How does a protein grip a surface where an exposed tryptophan sits among charged side chains and stretches of open backbone? Greasy groups need shelter from water, while polar groups need new partners if their water is taken away. That was the problem facing a nanobody at this site on a thioredoxin from Bacteroidota. All structures and outcomes here came from a computational model, so they are plausible predictions that no experiment has checked.

The target: MSQKFQELINSERPVLIDFFATWCQPCKVQSSVLTSVKENVGEKARIVKIDVDQFPAIAAEYGVRGVPTLAIFKNGQLLWKESGVHDVNTLTNLLNQHA

The starting nanobody: EVQLVESGGGLVQPGGSLTLSCAASGFTFSDNGMAWYRQAPGKKRELVAGISSGGDTNYADSVKGRFTISRDNAKNSVYLQMNSLRAEDTAVYYCAALVAIGRDRTFSRYYWGQGTLVTVSS

The predicted pose of the binder on its target:
């Protein structure tokens, strides 16, 4: 499973990872925001949600101590990581900046 | 201080039922998600059931149709009704909370109870 995660983040396009839990209410708000972010960025970036209950080792590796936590990767490198809900404009601008 | 206190565990025969309870304090209960996890000997802790502050529920496939999570916001309590119990349900069951922190409450941190043992054996 971590090999599939490594393949995902090795993308030449930025990949936004949303670490979430299914019973987390702010995570639902973040998910709705990410729908709009994907519409804005299209194929310039990838957006992937990671359920921390299904992949706890990945969450631990990147210091995810609460949810939601967002991270942006490109070419296997962590470019940005922040906890909490982030709005459409912030995430769109970050993904475009690294595209 | 966030505190989560589980009760209701015990020994039960296969096919039996138990109700677990978790009393919560130290945070605004109605604003936060609650969950039950379990950890069987030699295995990793797994989510059993979750309930969001909005009342949405989620269950592990292995317990769907047999277990029901519920909450009582007036009593600051979350419950797990476990029916049709099987030997593989034997585990320590943990109450968990995702408690929103910070001024804007956009981030939730995990808190855990100490656990209650459920043993299902013939």
């Amino acid at each position: 499973m971590s090999q599939k995660f490594q393949e995902l983040i090795n993308s030449e396009r930025p990949v936004l990872i949303d670490f979430f839990a299914t019973w987390c209410q702010p995570c639902k708000v973040q998910s709705s925001v990410l729908t709009s972010v994907k519409e804005n960025v299209g194929e310039k970036a990838r957006i992937v949600k990671i359920d921390v209950d299904q992949f706890p080792a990945i969450a631990a590796e990147y210091g995810v101590r609460g949810v939601p936590t967002l991270a942006i990767f490109k070419n296997g490198q962590l470019l940005w990581k922040e906890s909490g809900v982030h709005d459409v404009n912030t995430l769109t601008n970050l993904l475009n900046q690294h595209a | 201080e966030v505190q989560l206190v589980e009760s209701g565990g015990g020994l039960v025969q296969p096919g039996g039922s138990l109700t677990l309870s978790c009393a919560a304090s130290g945070f605004t209960f109605s604003d936060n998600g609650m969950a039950w996890y379990r950890q069987a000997p030699g295995k990793k802790r797994e989510l059993v059931a979750g309930i969001s502050s909005g009342g949405d529920t989620n269950y592990a496939d292995s317990v769907k149709g047999r277990f029901t999570i519920s909450r009582d916001n007036a009593k600051n309590s979350v419950y797990l009704q476990m029916n049709s119990l099987r030997a593989e349900d034997t585990a320590v069951y943990y109450c968990a909370a995702l408690v929103a922190i910070g001024r804007d409450r956009t981030f939730s941190r995990y808190y855990w109870g100490q656990g209650t043992l459920v043993t299902v054996s013939s």

Residues are numbered sequentially along each chain, not by an antibody scheme. Each mutant was built on, and compared with, the best design so far, called the parent.

The A97Y mutant was predicted to bind the target far worse. The binder's Ala97, at the base of CDR3, had only grazed the target's Trp23, and with tyrosine there the model found no reliable pose. The ring probably needed more room than the position offered.

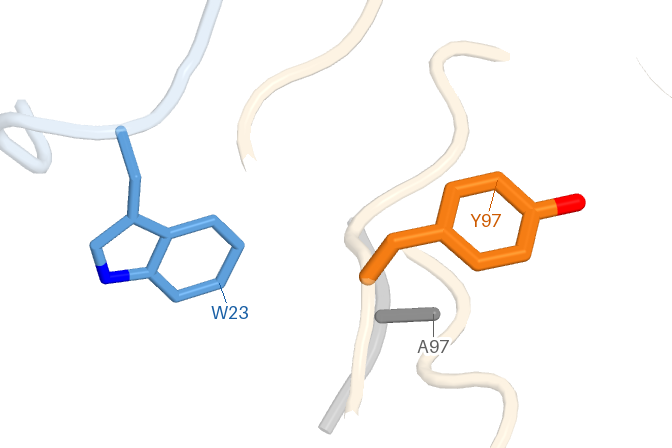
A97Y beside the target's Trp23, with the old side chain in gray, the new one in orange and the target in blue. These views use one predicted model apiece and draw its polar contacts as dashes; the text counts only contacts that most of the models share.

Predicted binding after Y110F improved. In CDR3, Tyr110 had rested against the target's Trp23 and Gly66. Phenylalanine kept both, reached Val52, Arg65 and Val67, and made a backbone hydrogen bond with Arg65, while the binder's Thr106 met the target's Gly84. Shedding the hydroxyl may have let the ring settle into a largely nonpolar patch. This mutant became the parent.

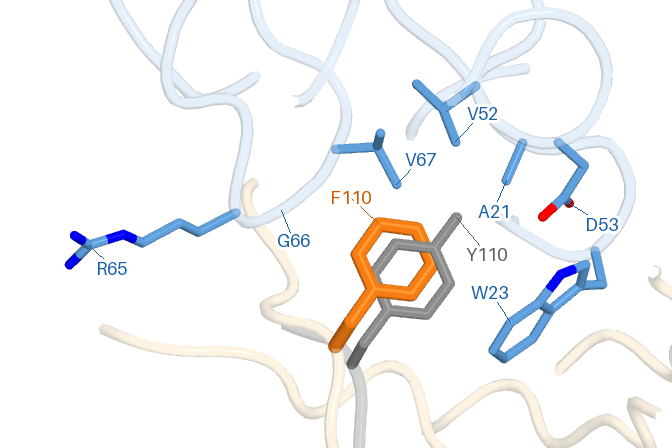
Y110F among target residues including Trp23, Val52, Arg65, Gly66 and Val67.

Carrying D104T and S108G, the nanobody was predicted to be a stronger binder than the parent. Of these CDR3 positions, 104 had no lasting target contact before or after, and 108 kept its backbone hydrogen bond with the target's Val67. The binder's Thr106 lost touch with Gly84. These contacts did not explain the gain or single out either edit. Both were carried forward in the new parent.

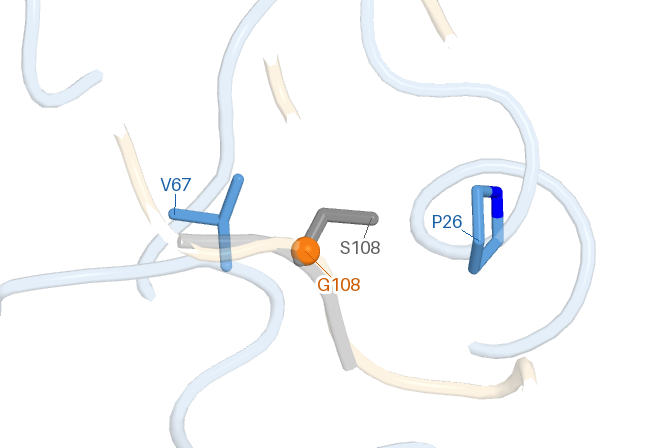
S108G with the target's Pro26 and Val67.

The mutant with L98I and F107T, both in CDR3, bound far worse in the model. Isoleucine kept leucine's contacts with the target's Trp23, Cys24 and Val67. Threonine hydrogen-bonded to the target's Ser83 and Gly84 but gave up the ring's packing against Gly66 and Val67. Hydrogen bonds from the binder's Tyr37 to Trp23 and from its Thr106 to Val85 also vanished. Losing the ring was a plausible cause, though isoleucine may have contributed.

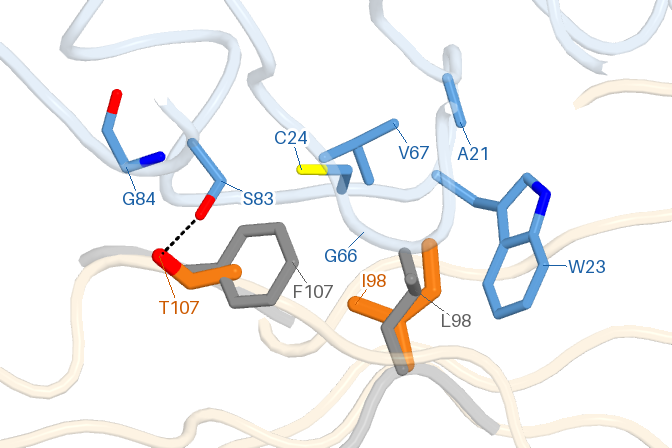
L98I and F107T with target residues including Trp23, Val67, Ser83 and Gly84.

Computed binding after M34Y and G108V deteriorated. Position 34, in CDR1, brushed the target's Trp23 either way. Val108 kept the backbone bond to the target's Val67 and added packing there, but the binder's Phe110 stopped resting on Arg65. Valine may have shifted the loop, although its effect could not be separated from tyrosine's.

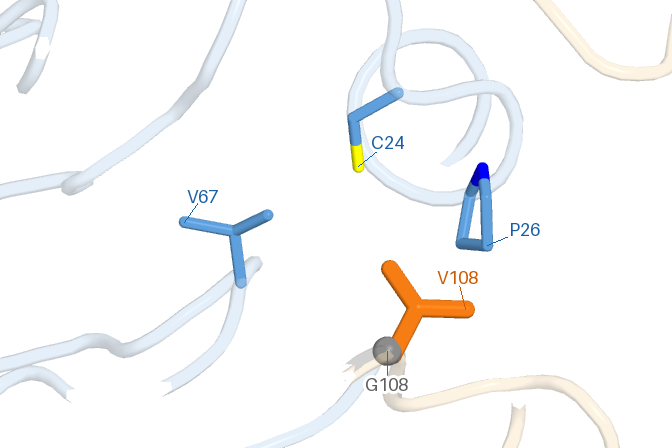
G108V with the target's Cys24, Pro26 and Val67.

With F107Y and G108S, the nanobody was expected to be a weaker binder than the parent. Tyr107 still covered the target's Gly66, Val67, Ser83 and Gly84 and added a hydrogen bond to the Gly66 backbone, while Ser108 held the bond to Val67. The contacts showed no obvious loss. Stripping water from the tyrosine hydroxyl, or giving up glycine's flexibility, may have carried a cost.

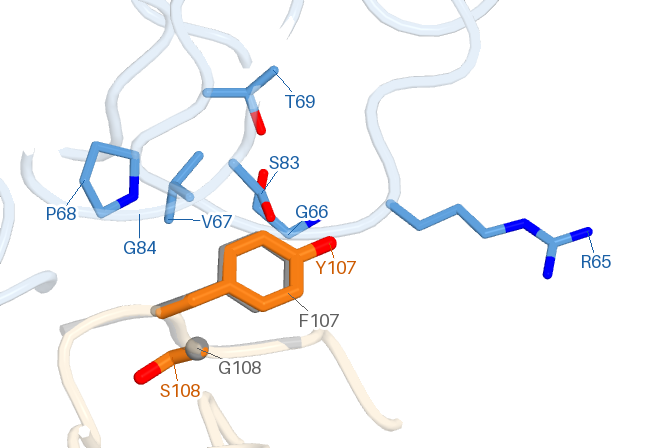
F107Y and G108S with target residues including Gly66, Val67, Ser83 and Gly84.

The mutant with S52A and G54W, both in CDR2, was predicted to bind far worse. Ser52 had touched the target's Trp23 and hydrogen-bonded to Gln25, and alanine did neither. Trp54 lay against the target's Gln25 and Lys28, but the binder's Asp56 lost its salt bridge to Lys28, and its Ala96 left Trp23. The new packing apparently could not repay those losses.

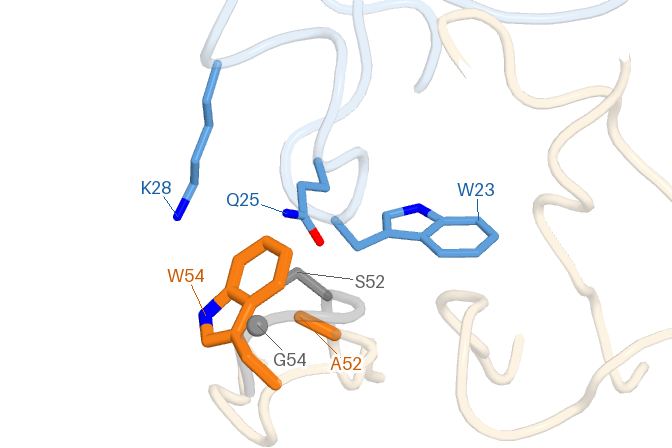
S52A and G54W with the target's Trp23, Gln25 and Lys28.

Modelled binding after F107H weakened. Histidine stayed against the target's Ser83 and Gly84 but no longer covered Gly66 and Val67, though the binder's Thr106 regained Gly84. The smaller, more polar ring seemed a poorer bridge between these stretches of the target.

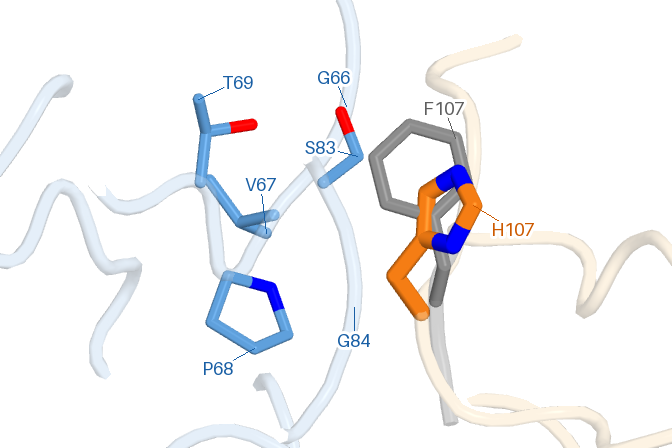
F107H with target residues including Gly66, Val67, Ser83 and Gly84.

Carrying L98N, the nanobody was predicted to be a much weaker binder than the parent. Leu98 had nestled against the target's Trp23, Cys24 and Val67, whereas asparagine reached only Trp23. An amide is close to leucine in size but needs hydrogen-bond partners, which this greasy spot probably could not supply.

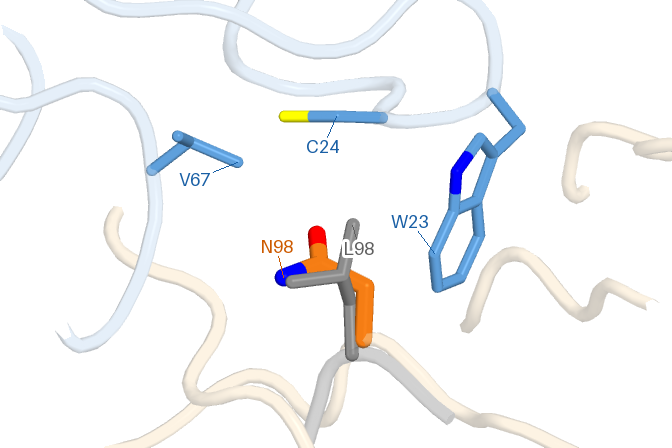
L98N with the target's Trp23, Cys24 and Val67.

The G33L and R109F mutant bound far worse in the model. In the parent, Gly33 of CDR1 skimmed the target's Trp23, and Arg109 of CDR3 lay against the target's Arg65 despite their like charges. The mutant had no trustworthy pose to inspect. Leucine may have crowded the tryptophan, masking any benefit from removing the repulsion.

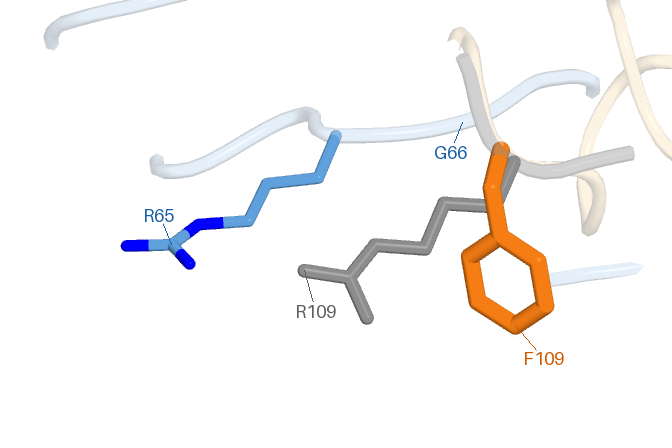
R109F with the target's Arg65 and Gly66, the mutant laid onto the parent's pose.

Predicted binding after R109K and F110V fell sharply. The model could not place this mutant with confidence. Lysine preserved the charge at 109, while valine removed the ring that had spanned the target's Trp23, Val52 and Arg65 through Val67. That made F110V the likelier cause, though it was not tested alone.

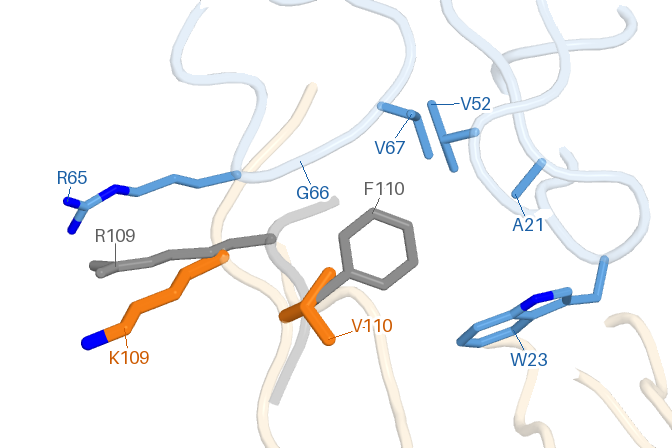
R109K and F110V laid onto the parent's pose, with target residues including Trp23, Val52 and Arg65.

With L98W, the nanobody was expected to be a far weaker binder than the parent. Trp98 touched the target's Trp23, Cys24 and Pro26, and traded packing on Val67 for a hydrogen bond to its backbone. Meanwhile the binder's Ala96 lost Trp23, and its Phe110 lost both packing and backbone bonding with Arg65. The bulky indole probably displaced its neighbors.

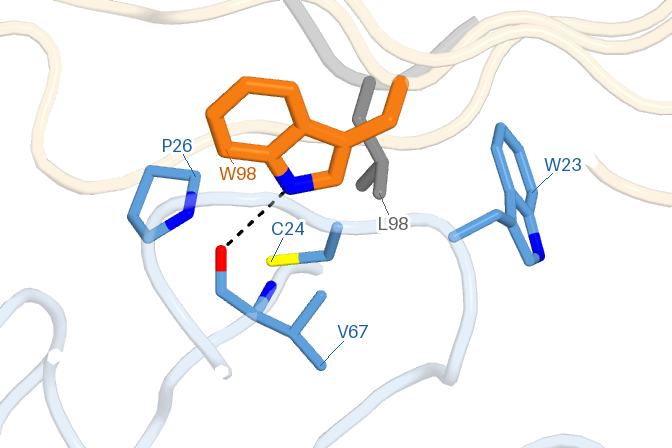
L98W with the target's Trp23, Cys24, Pro26 and Val67.

The S53T and G54K mutant was predicted to bind about as well as the parent. In CDR2, position 53 still only grazed the target's Gln25, while Lys54 made fuller contact with it. That contact apparently added little, and the parent was kept.

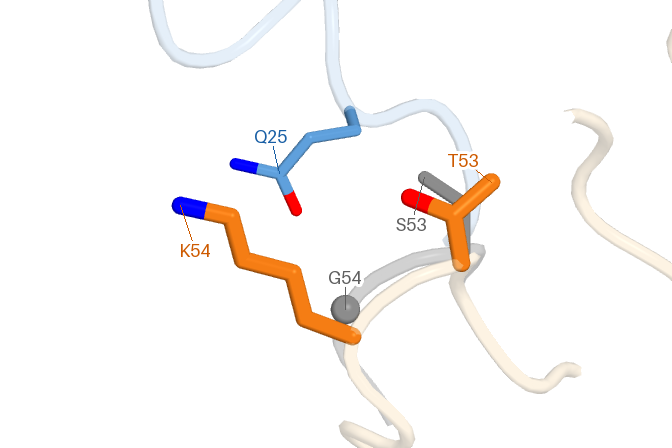
S53T and G54K with the target's Gln25.

Computed binding after A35L deteriorated. Ala35, in CDR1, had sat against the target's Trp23. Leucine instead met the target's Pro56 and Ala60, with the nanobody in a different pose. The larger side chain probably left too little space for the tryptophan in the original arrangement.

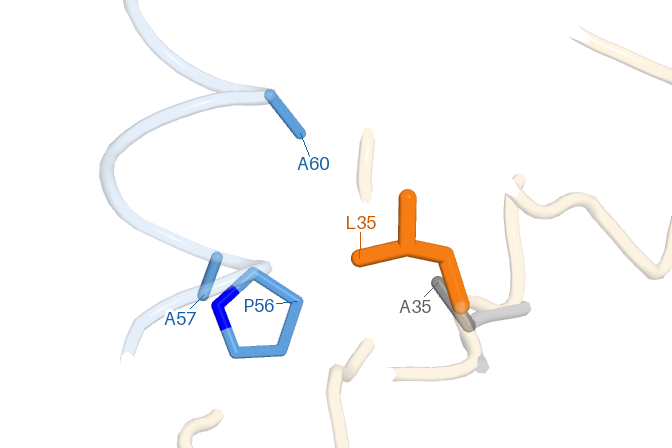
A35L with the target's Pro56, Ala57 and Ala60, the parent laid onto the mutant's pose.

Carrying M34Q and S53Q, the nanobody was modelled as much the same binder as the parent. Gln34 and Gln53 made only glancing contact with the target's Trp23 and Gln25, respectively, as their predecessors had. Neither side chain seemed to do much at the interface, and neither edit was kept.

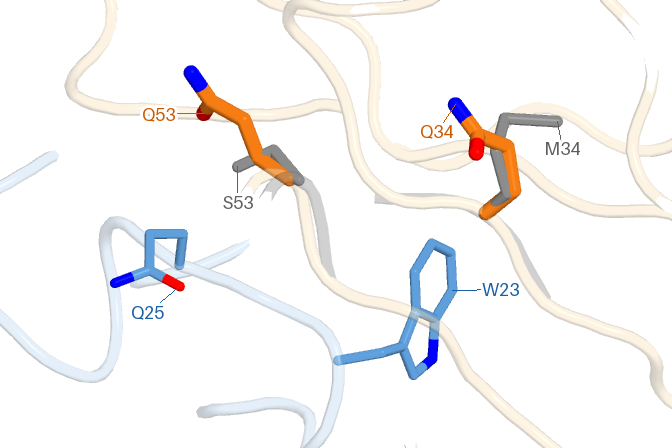
M34Q and S53Q with the target's Trp23 and Gln25.

The G33I and T106Y mutant was predicted to bind far worse. In CDR3, Thr106 had leaned on the target's Val85 and paired with its backbone, but the mutant gave no dependable pose for comparison. As with leucine earlier, bulk at the binder's position 33 may have obstructed Trp23, although tyrosine could also have been responsible.

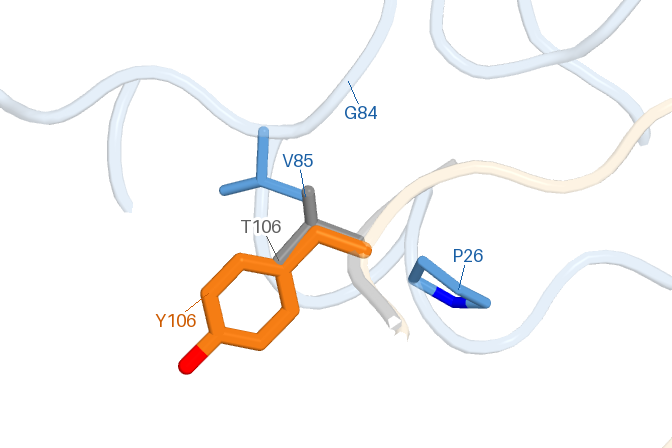
T106Y with the target's Pro26, Gly84 and Val85.

The best design overall carried Y110F, D104T and S108G. It was predicted to bind far better than the starting nanobody, with a confidently modelled interface.

Its sequence: EVQLVESGGGLVQPGGSLTLSCAASGFTFSDNGMAWYRQAPGKKRELVAGISSGGDTNYADSVKGRFTISRDNAKNSVYLQMNSLRAEDTAVYYCAALVAIGRTRTFGRFYWGQGTLVTVSS

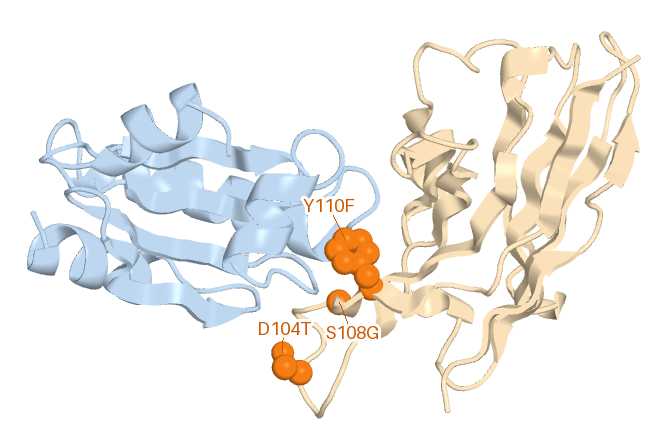
The final complex, with the target in pale blue, the binder in pale orange and the side chains changed by D104T, S108G and Y110F as orange spheres.

For this target, the predictions favored a snug, mostly nonpolar pocket around its Trp23, lined by the binder's Ala35, Ala96, Leu98 and Phe110 and by the framework residues Tyr37 and Leu47. Position 35 appeared to need a small side chain, and 98 a medium-sized aliphatic one. Phenylalanine was the preferred residue at both 107 and 110.

Around that core, the favored design paired the backbone of binder residues 106, 108 and 110 with the target's Val85, Val67 and Arg65. Glycine looked best at 108, though it was never tested alone. The binder's Tyr37, Ser52, Asp56 and Asn58 gave polar partners to the target's Asp53, Gln25, Lys28 and Thr22, respectively, while binder positions 34, 53 and 54 tolerated polar replacements.

The predictions argued against bulk at 35 and 97, and possibly at 33, against a polar or oversized residue at 98, and against trading close nonpolar packing for an extra hydrogen bond.